Shaping a nanobody against TrmB

The target was TrmB, a sugar-specific transcriptional regulator from Archaea, represented by what may be a single domain. The site was a patch of helix, loop and strand, and the binder was a nanobody of 124 residues. All structures and binding outcomes here were predicted by computation, and none was measured in an experiment.

Target sequence: MMQQPQAATLPAELNSPRAKLVYLYLSTHGGATLSELQDGLNMKKLSLYSILRTLTDQQLVARDADYYAPQ

Starting nanobody: QVKLEESGGGLVQAGGSLRLSCAASERTDSIYFMAWFRQAPGAEREFVAVINVPGDRTYYADSVKGRFTISRDNAKVTVYLQMNNLKREDTAVYFCAVKVSPRGGPFSPGGYYWGQGTQVTVSS

Backbone model:
Amino acid sequence: MMQQPQAATLPAELNSPRAKLVYLYLSTHGGATLSELQDGLNMKKLSLYSILRTLTDQQLVARDADYYAPQ
Amino acid sequence: QVKLEESGGGLVQAGGSLRLSCAASERTDSIYFMAWFRQAPGAEREFVAVINVPGDRTYYADSVKGRFTISRDNAKVTVYLQMNNLKREDTAVYFCAVKVSPRGGPFSPGGYYWGQGTQVTVSS
Repeated sequence: MMQQPQAATLPAELNSPRAKLVYLYLSTHGGATLSELQDGLNMKKLSLYSILRTLTDQQLVARDADYYAPQ
Repeated sequence: QVKLEESGGGLVQAGGSLRLSCAASERTDSIYFMAWFRQAPGAEREFVAVINVPGDRTYYADSVKGRFTISRDNAKVTVYLQMNNLKREDTAVYFCAVKVSPRGGPFSPGGYYWGQGTQVTVSS
């Protein structure tokens, strides 16, 4: 696996530190539930919903019920 | 190619227990999720439980939480489902499933390789 690891490369369109953290967490953990993101990043649910909606709209993550997986 | 073989199904009284086993022919380093799904007659295949390959993250359908436990053997490519306090509604064919990528998430049937299934029948 010598494609540049997803964990080491952030998409240029992510401009907020929180969005970068969420994306990096999902990439390095192979996905996570909303609760796992809340606990792992100590972020409020409303902030996470907004960021995850953006990441999903940009097709950087996919949603499977309450689980968010890298794309 | 992954080949999956389930065992441990059978007939059990309500309130009883069963343990399902599934052996995979492929090495665990190519498998990301190991899961159990089930399908009752006339219904769609539904998610039951999933474990990641390191074994530190498990997820369950709400209908089985607290009654079913998924686990895997560290030394073998084997996943287990311990089913306690079985109910008539648990009657179904149980399918072992593996996913070789984190893409698309663990709860939907897409992207899984499937076993042949083992019947679990819960009688009154």

Numbering ran sequentially along each chain, not by an antibody scheme. Every swap was made in the binder's best design so far, called the parent sequence, and judged against it.

At the start, all three binding loops reached the target. Binder Tyr32 in CDR1 hydrogen bonded to the backbone of target His29. In CDR2, Arg57 and Tyr59 met target Glu36 and Tyr67. In CDR3, Pro102 rested on target Gly30, Pro106 and Phe107 lay against target Tyr67, and Phe107 and Ser108 hydrogen bonded to target Asp64.

The first step changed arginine 57 to valine, glycine 104 to leucine and phenylalanine 107 to serine. From what the model said, this likely diminished binding greatly, and no reliable complex emerged. Arg57 had made a salt bridge with target Glu36 and hydrogen bonds to target Tyr67 and the backbone of His29 and Gly31, none of which a valine side chain can supply. Serine lacked the ring that had covered target Asp64, Ala65 and Tyr67, while Gly104 had only grazed the surface. Blame could not be divided among the three.

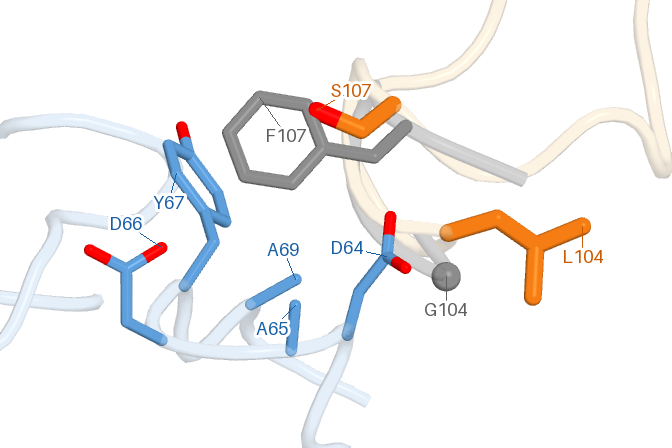
Binder Phe107 to serine and Gly104 to leucine near target Asp64, Tyr67 and Ala69, with old side chains gray, new ones orange and target residues blue. Each close-up shows one of several predicted models, with close polar atoms joined by dashes; the text goes by what most predictions agree on, which may be fewer bonds.

Computed for arginine 57 to leucine, proline 102 to valine and phenylalanine 107 to valine was far weaker binding. The model could not place this variant with confidence. The swaps removed the charge facing target Glu36, the rigid ring on target Gly30 and the aromatic group on target Tyr67. Any of these losses might have mattered.

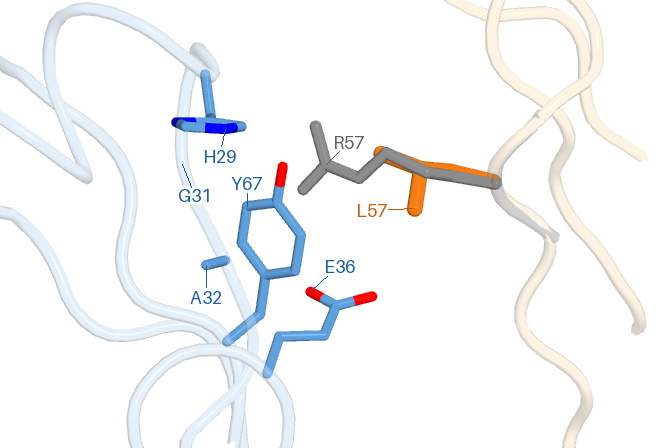
Binder Arg57 to leucine, with target His29, Gly31, Glu36 and Tyr67.

Relative to the parent sequence, changing arginine 57 to lysine, arginine 103 to tyrosine and glycine 105 to leucine seemed to favor the modelled complex, and this variant became the parent. Lys57 kept the positive charge but merely packed against target Glu36, without arginine's polar bonds. Where the old CDR3 residues had hardly made contact, Tyr103 now lay on target Pro70 and Gln71, and Leu105 on target Ala62, Arg63 and Asp64.

The binder also shifted. Its Pro102 moved from target Gly30 to Ser27, its Phe33 settled on Gly30, and its Gly104 formed a hydrogen bond with target Pro70, backbone to backbone. Binder Tyr32 lost its bond to target His29, and Tyr59 left target Thr33. The added packing plausibly outweighed the losses, though no single swap could be credited.

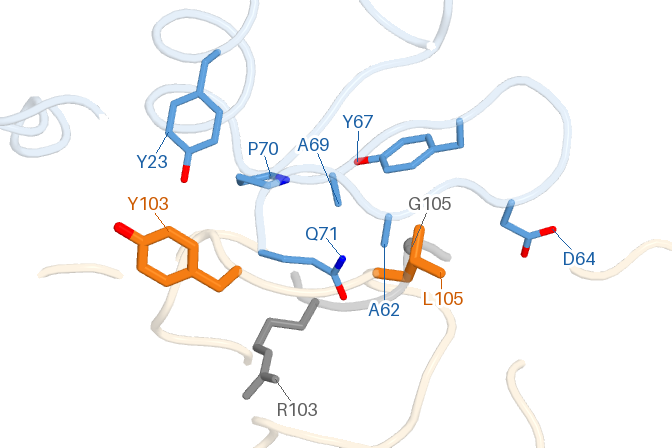
Binder Gly105 to leucine and Arg103 to tyrosine, with target Ala62, Asp64, Pro70 and Gln71.

Upon changing isoleucine 31 to leucine, proline 102 to isoleucine and glycine 104 to valine, the predicted complex formed far less readily, with no dependable arrangement. Ile31 in CDR1 had made no lasting contact, but Pro102 had touched target Ser27 and Gly104 had bonded to target Pro70. Proline restricts a backbone and glycine permits unusual turns, so replacing both may have reshaped CDR3.

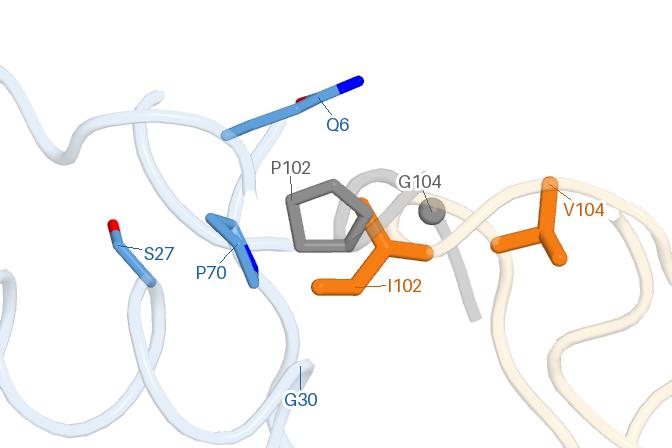
Binder Pro102 to isoleucine and Gly104 to valine, with target Ser27, Gly30 and Pro70.

It seemed that lysine 57 to tyrosine, proline 102 to leucine and phenylalanine 107 to leucine, placed together in the parent sequence, were highly unfavorable to predicted binding. No credible docking remained. The new residues all offered greasy surface, but perhaps that could not replace a positive charge beside target Glu36, a stiff backbone at target Ser27 or a flat ring on target Asp64 and Tyr67.

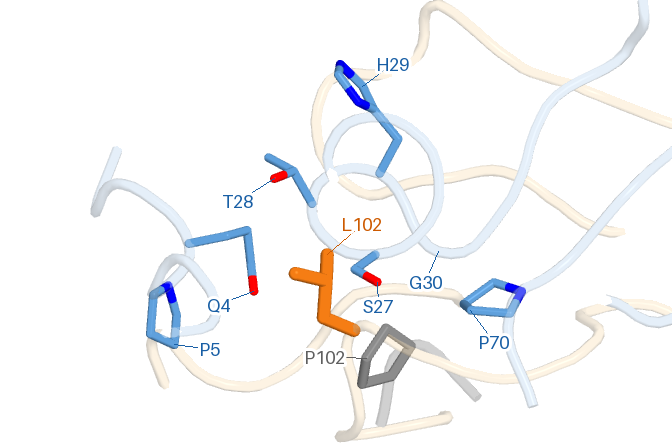
Binder Pro102 to leucine, with target Ser27, Thr28, His29 and Gly30.

Given tyrosine 32 to serine, proline 102 to isoleucine and glycine 104 to glutamate, the variant was expected to fall far short of the parent sequence. Its position on the target was uncertain. Tyr32 had only brushed target Gln4, Pro5 and Ser27 through Gly30, so suspicion fell more naturally on the CDR3 swaps, which again disturbed the residues meeting target Ser27 and Pro70.

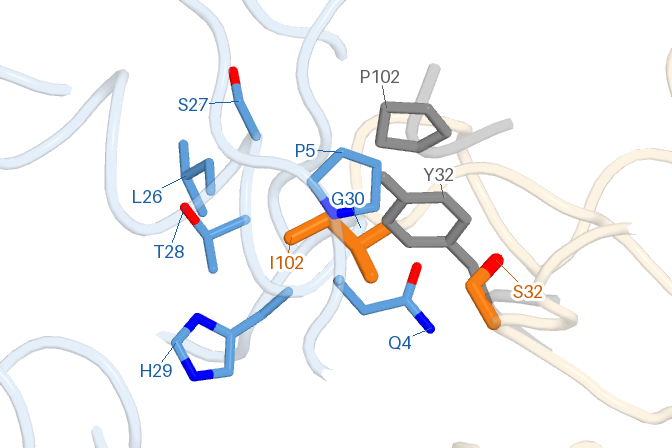
Binder Pro102 to isoleucine and Tyr32 to serine, with target Gln4, Pro5, Ser27 and His29.

From what the model said, valine 53 to isoleucine, glycine 104 to glutamine and leucine 105 to tyrosine likely diminished binding severely, leaving no trustworthy pose. Val53 in CDR2 had lacked a stable contact. Glutamine added a side chain where the backbone had approached target Pro70, and tyrosine enlarged the residue lying on target Ala62 through Asp64. Crowding was a possible cause.

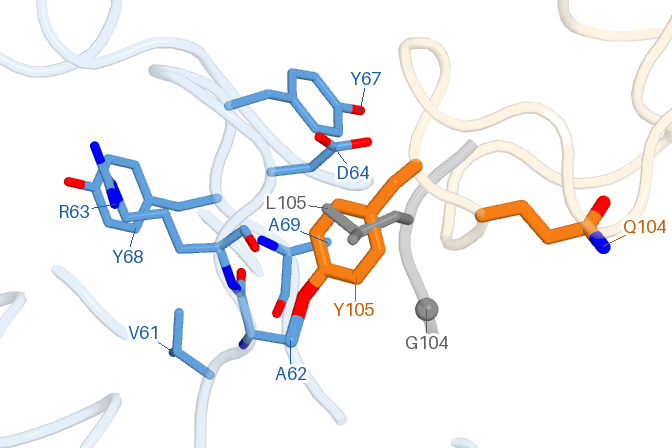
Binder Leu105 to tyrosine and Gly104 to glutamine, with target Ala62, Arg63, Asp64 and Ala69.

Computed for phenylalanine 33 to threonine, proline 102 to glutamate and glycine 104 to methionine was much weaker binding, again without a convincing complex. The swaps altered the contacts with target Gly30, Ser27 and Pro70 all at once, so their effects could not be separated.

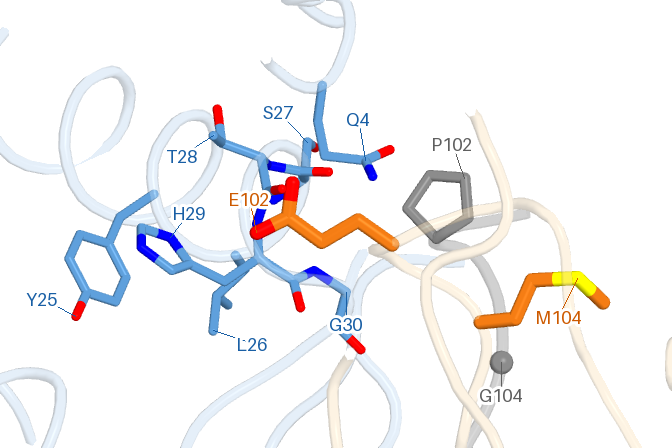
Binder Pro102 to glutamate and Gly104 to methionine, with target Ser27, His29 and Gly30.

Relative to the parent sequence, serine 30 to glycine seemed to leave predicted complex formation about unaffected, and it was not kept. This CDR1 residue traded a faint touch on target Gln4 and Pro5 for an equally faint one on target Gln3. Its hydroxyl apparently contributed little.

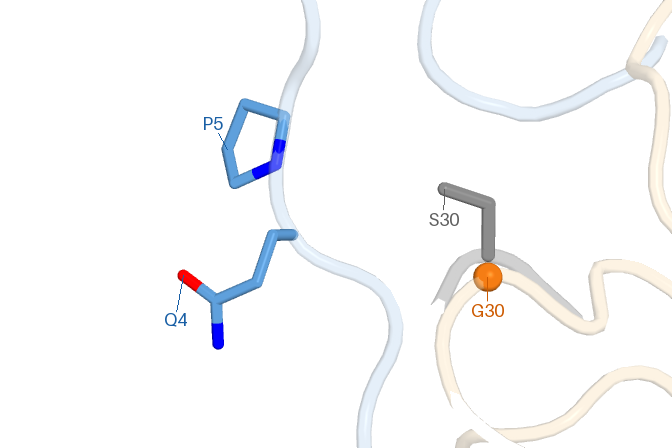
Binder Ser30 to glycine, with target Gln4 and Pro5.

Upon changing serine 30 to leucine, tyrosine 32 to valine and proline 106 to lysine, the modelled complex formed much less readily and had no settled geometry. The CDR1 residues had touched the target only lightly, whereas Pro106 had packed on target Tyr67. Proline rings sit well on aromatic faces, and a flexible, charged lysine may have been a poor substitute, although that swap was not tested alone.

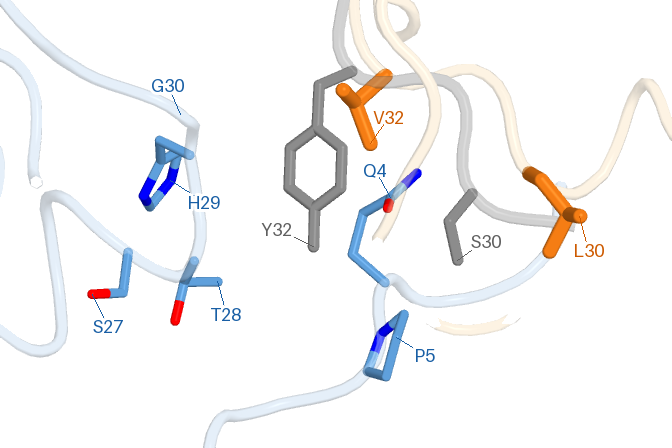
Binder Tyr32 to valine and Ser30 to leucine, with target Gln4, Pro5, His29 and Gly30.

It seemed that glycine 55 to glutamate, placed in the parent sequence, was favorable to predicted binding, and it was carried forward. In CDR2, Gly55 had held no steady contact. Glutamate packed against target Tyr25 and His29 and hydrogen bonded to Tyr25. Binder Asn52 gained hydrogen bonds to the backbone of target His29 and Gly31, and binder Tyr32 packed on target Gly30. Filling this space apparently outweighed bringing a negative charge close to target Glu36.

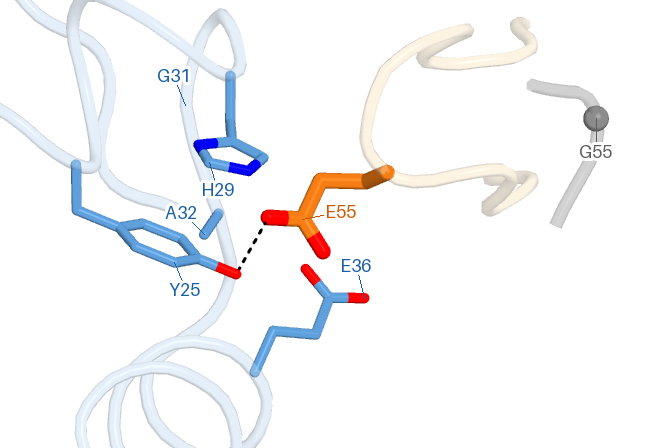
Binder Gly55 to glutamate, with target Tyr25, His29 and Glu36.

Given leucine 105 to proline, the variant was expected to fall short of the parent sequence, which stayed. Leucine had by now spread across target Ala62, Arg63, Asp64 and Ala69, while proline only skimmed the two alanines. This lone swap suggested that leucine's reach was useful, though proline may also have bent the loop.

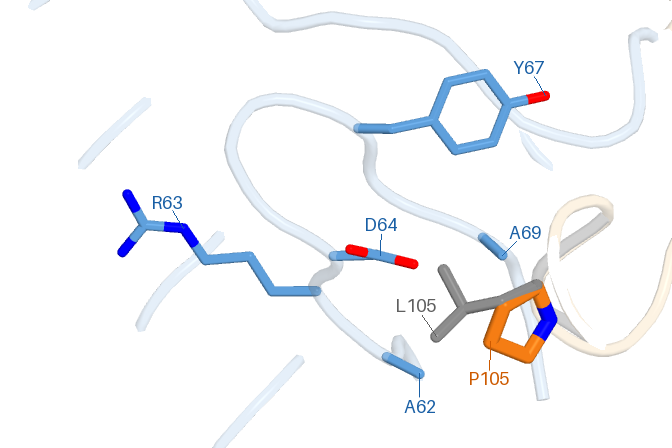
Binder Leu105 to proline, with target Ala62, Arg63, Asp64 and Ala69.

From what the model said, glutamate 55 to histidine likely had little effect on binding, so glutamate remained. Histidine still packed on target His29 and removed the like charge near target Glu36, but gave up target Tyr25. Binder Tyr59 gained packing on Glu36, while binder Asn52 lost a hydrogen bond to target Tyr67 and Pro102 left target Ser27. Gains and losses appeared to cancel.

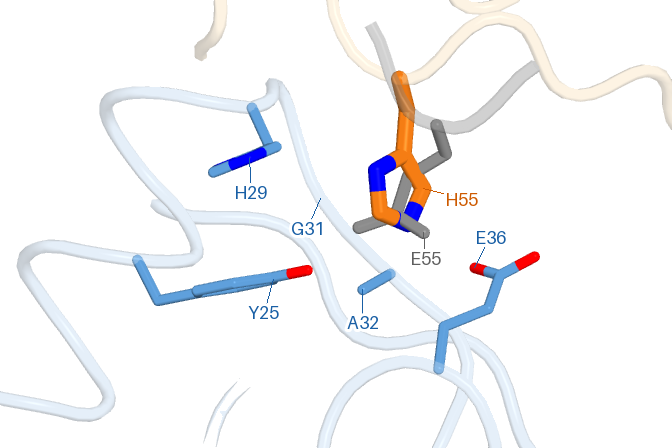
Binder Glu55 to histidine, with target Tyr25, His29 and Glu36.

Computed for phenylalanine 33 to leucine was weaker binding, and the swap was dropped. The ring had rested on target Gly30, whereas leucine found no consistent contact, and binder Leu105 also slipped off target Ala69. A glycine leaves its backbone exposed, and a broad, flat ring probably covered it better than a shorter, branched chain.

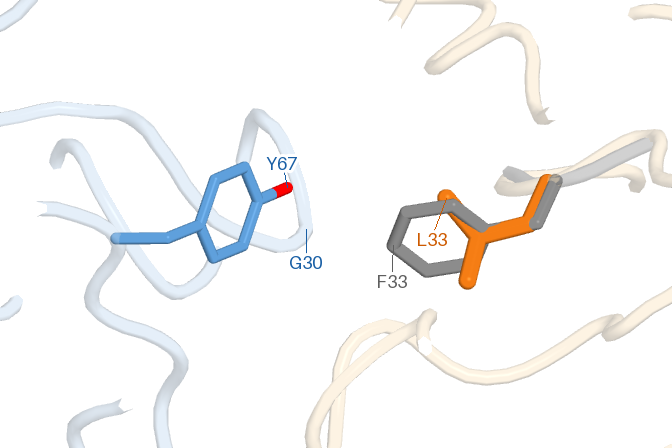
Binder Phe33 to leucine, with target Gly30 and Tyr67.

Relative to the parent sequence, valine 100 to tyrosine seemed to leave the predicted complex about as favorable, and it was not adopted. Neither residue engaged the target steadily from this CDR3 position. Elsewhere, binder Glu55 gained a hydrogen bond to target His29 and Tyr59 packed on target Glu36, while binder Asn52 lost its bonds to target Gly31 and Tyr67 and Pro54 left His29. The extra bulk brought no evident net benefit.

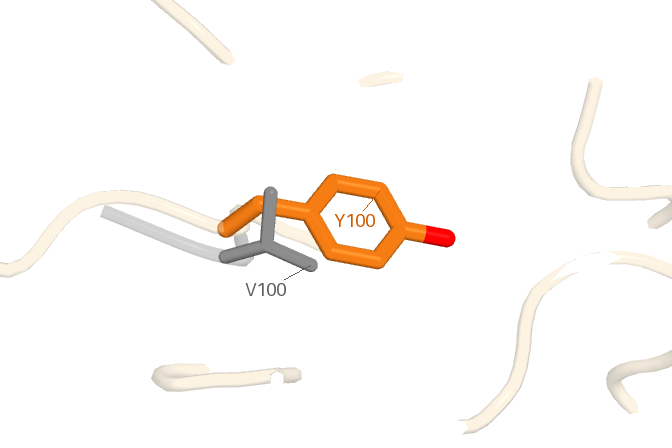
Binder Val100 to tyrosine, with no target residue near enough to be drawn.

Upon changing only proline 102 to isoleucine, the predicted complex formed far less readily and could not be positioned reliably. The modest contact with target Ser27 hardly explained so large an effect, so proline probably held CDR3 in shape. This swap might also have sufficed to spoil the earlier combinations containing it, which weakened their evidence about Gly104.

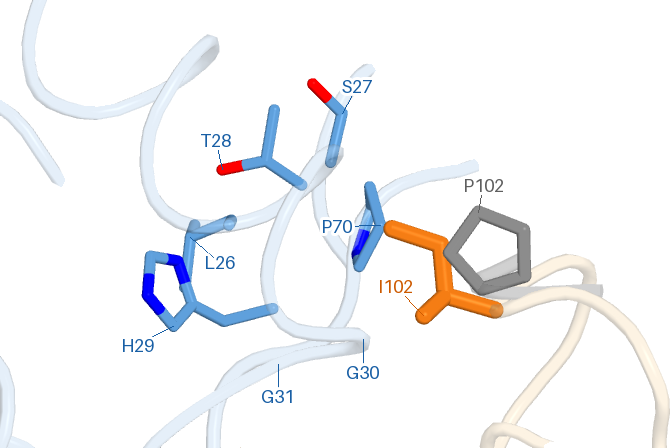
Binder Pro102 to isoleucine, with target Ser27, Gly30 and Pro70.

It seemed that glutamate 55 to glycine, tyrosine 103 to arginine and leucine 105 to histidine, placed in the parent sequence, were strongly unfavorable to predicted binding. No well-defined complex resulted. The first two restored starting residues, removing the side chains that had packed on target Tyr25 and His29 and on Pro70 and Gln71. The third put a polar ring where leucine had covered target Ala62 and Ala69. Several supports were probably weakened together.

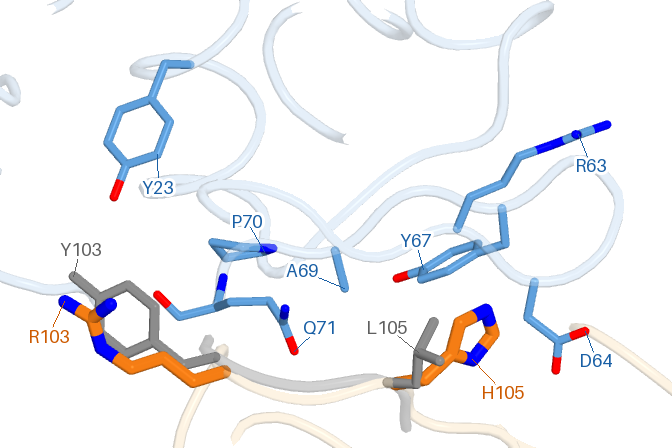
Binder Leu105 to histidine and Tyr103 to arginine, with target Asp64, Ala69, Pro70 and Gln71.

Given glutamate 55 to leucine, the variant was expected to surpass the parent sequence, and it was kept. Leucine gave up the hydrogen bond to target Tyr25 but packed on target Tyr25, His29 and Ala32, with no charge to repel target Glu36. Binder Tyr59 gained packing on Glu36, while Tyr32 left target Gly30. Taken with glycine, glutamate and histidine, this suggested that the position rewarded filling the space, preferably without negative charge.

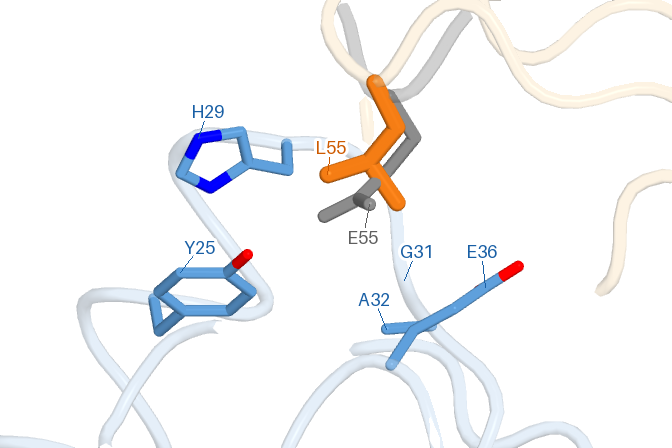
Binder Glu55 to leucine, with target Tyr25, His29, Ala32 and Glu36.

That variant was the best overall, carrying Leu55, Lys57, Tyr103 and Leu105. Its interface was modelled with confidence, and its predicted binding was far better than that of the start.

Final nanobody: QVKLEESGGGLVQAGGSLRLSCAASERTDSIYFMAWFRQAPGAEREFVAVINVPLDKTYYADSVKGRFTISRDNAKVTVYLQMNNLKREDTAVYFCAVKVSPYGLPFSPGGYYWGQGTQVTVSS

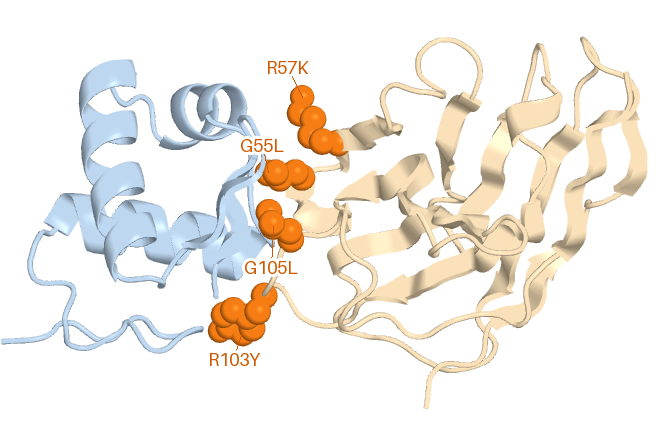
The whole final complex, with the target pale blue, the binder pale orange and the side chains that differ from the start as orange spheres.

The predictions favored a binder that covered both the target's stretch from Tyr25 to Glu36 and its stretch from Ala62 to Gln71. On the first, single swaps supported a hydrophobic leucine at binder position 55 against target Tyr25, His29 and Ala32, an aromatic ring at 33 over target Gly30, and proline at 102 beside target Ser27. Binder Tyr32 and Pro54 added packing on target His29, Asn52 supplied hydrogen bonds to the target backbone and Tyr67, and Lys57 and Tyr59 met target Glu36.

On the second stretch, the predictions favored leucine at binder position 105, reaching across target Ala62 to Asp64 and Ala69. Around it, Tyr103 covered target Pro70 and Gln71, Gly104 bonded to the Pro70 backbone, and Pro106 and Phe107 lay on target Tyr67. The case for these four, and for a positive charge at 57, was less certain because they changed only in combinations.

The predictions argued against replacing binder Pro102, shrinking Phe33 or Leu105, leaving position 55 without a side chain and, more tentatively, placing an acid near target Glu36. The single swaps at peripheral binder positions 30 and 100 made little predicted difference.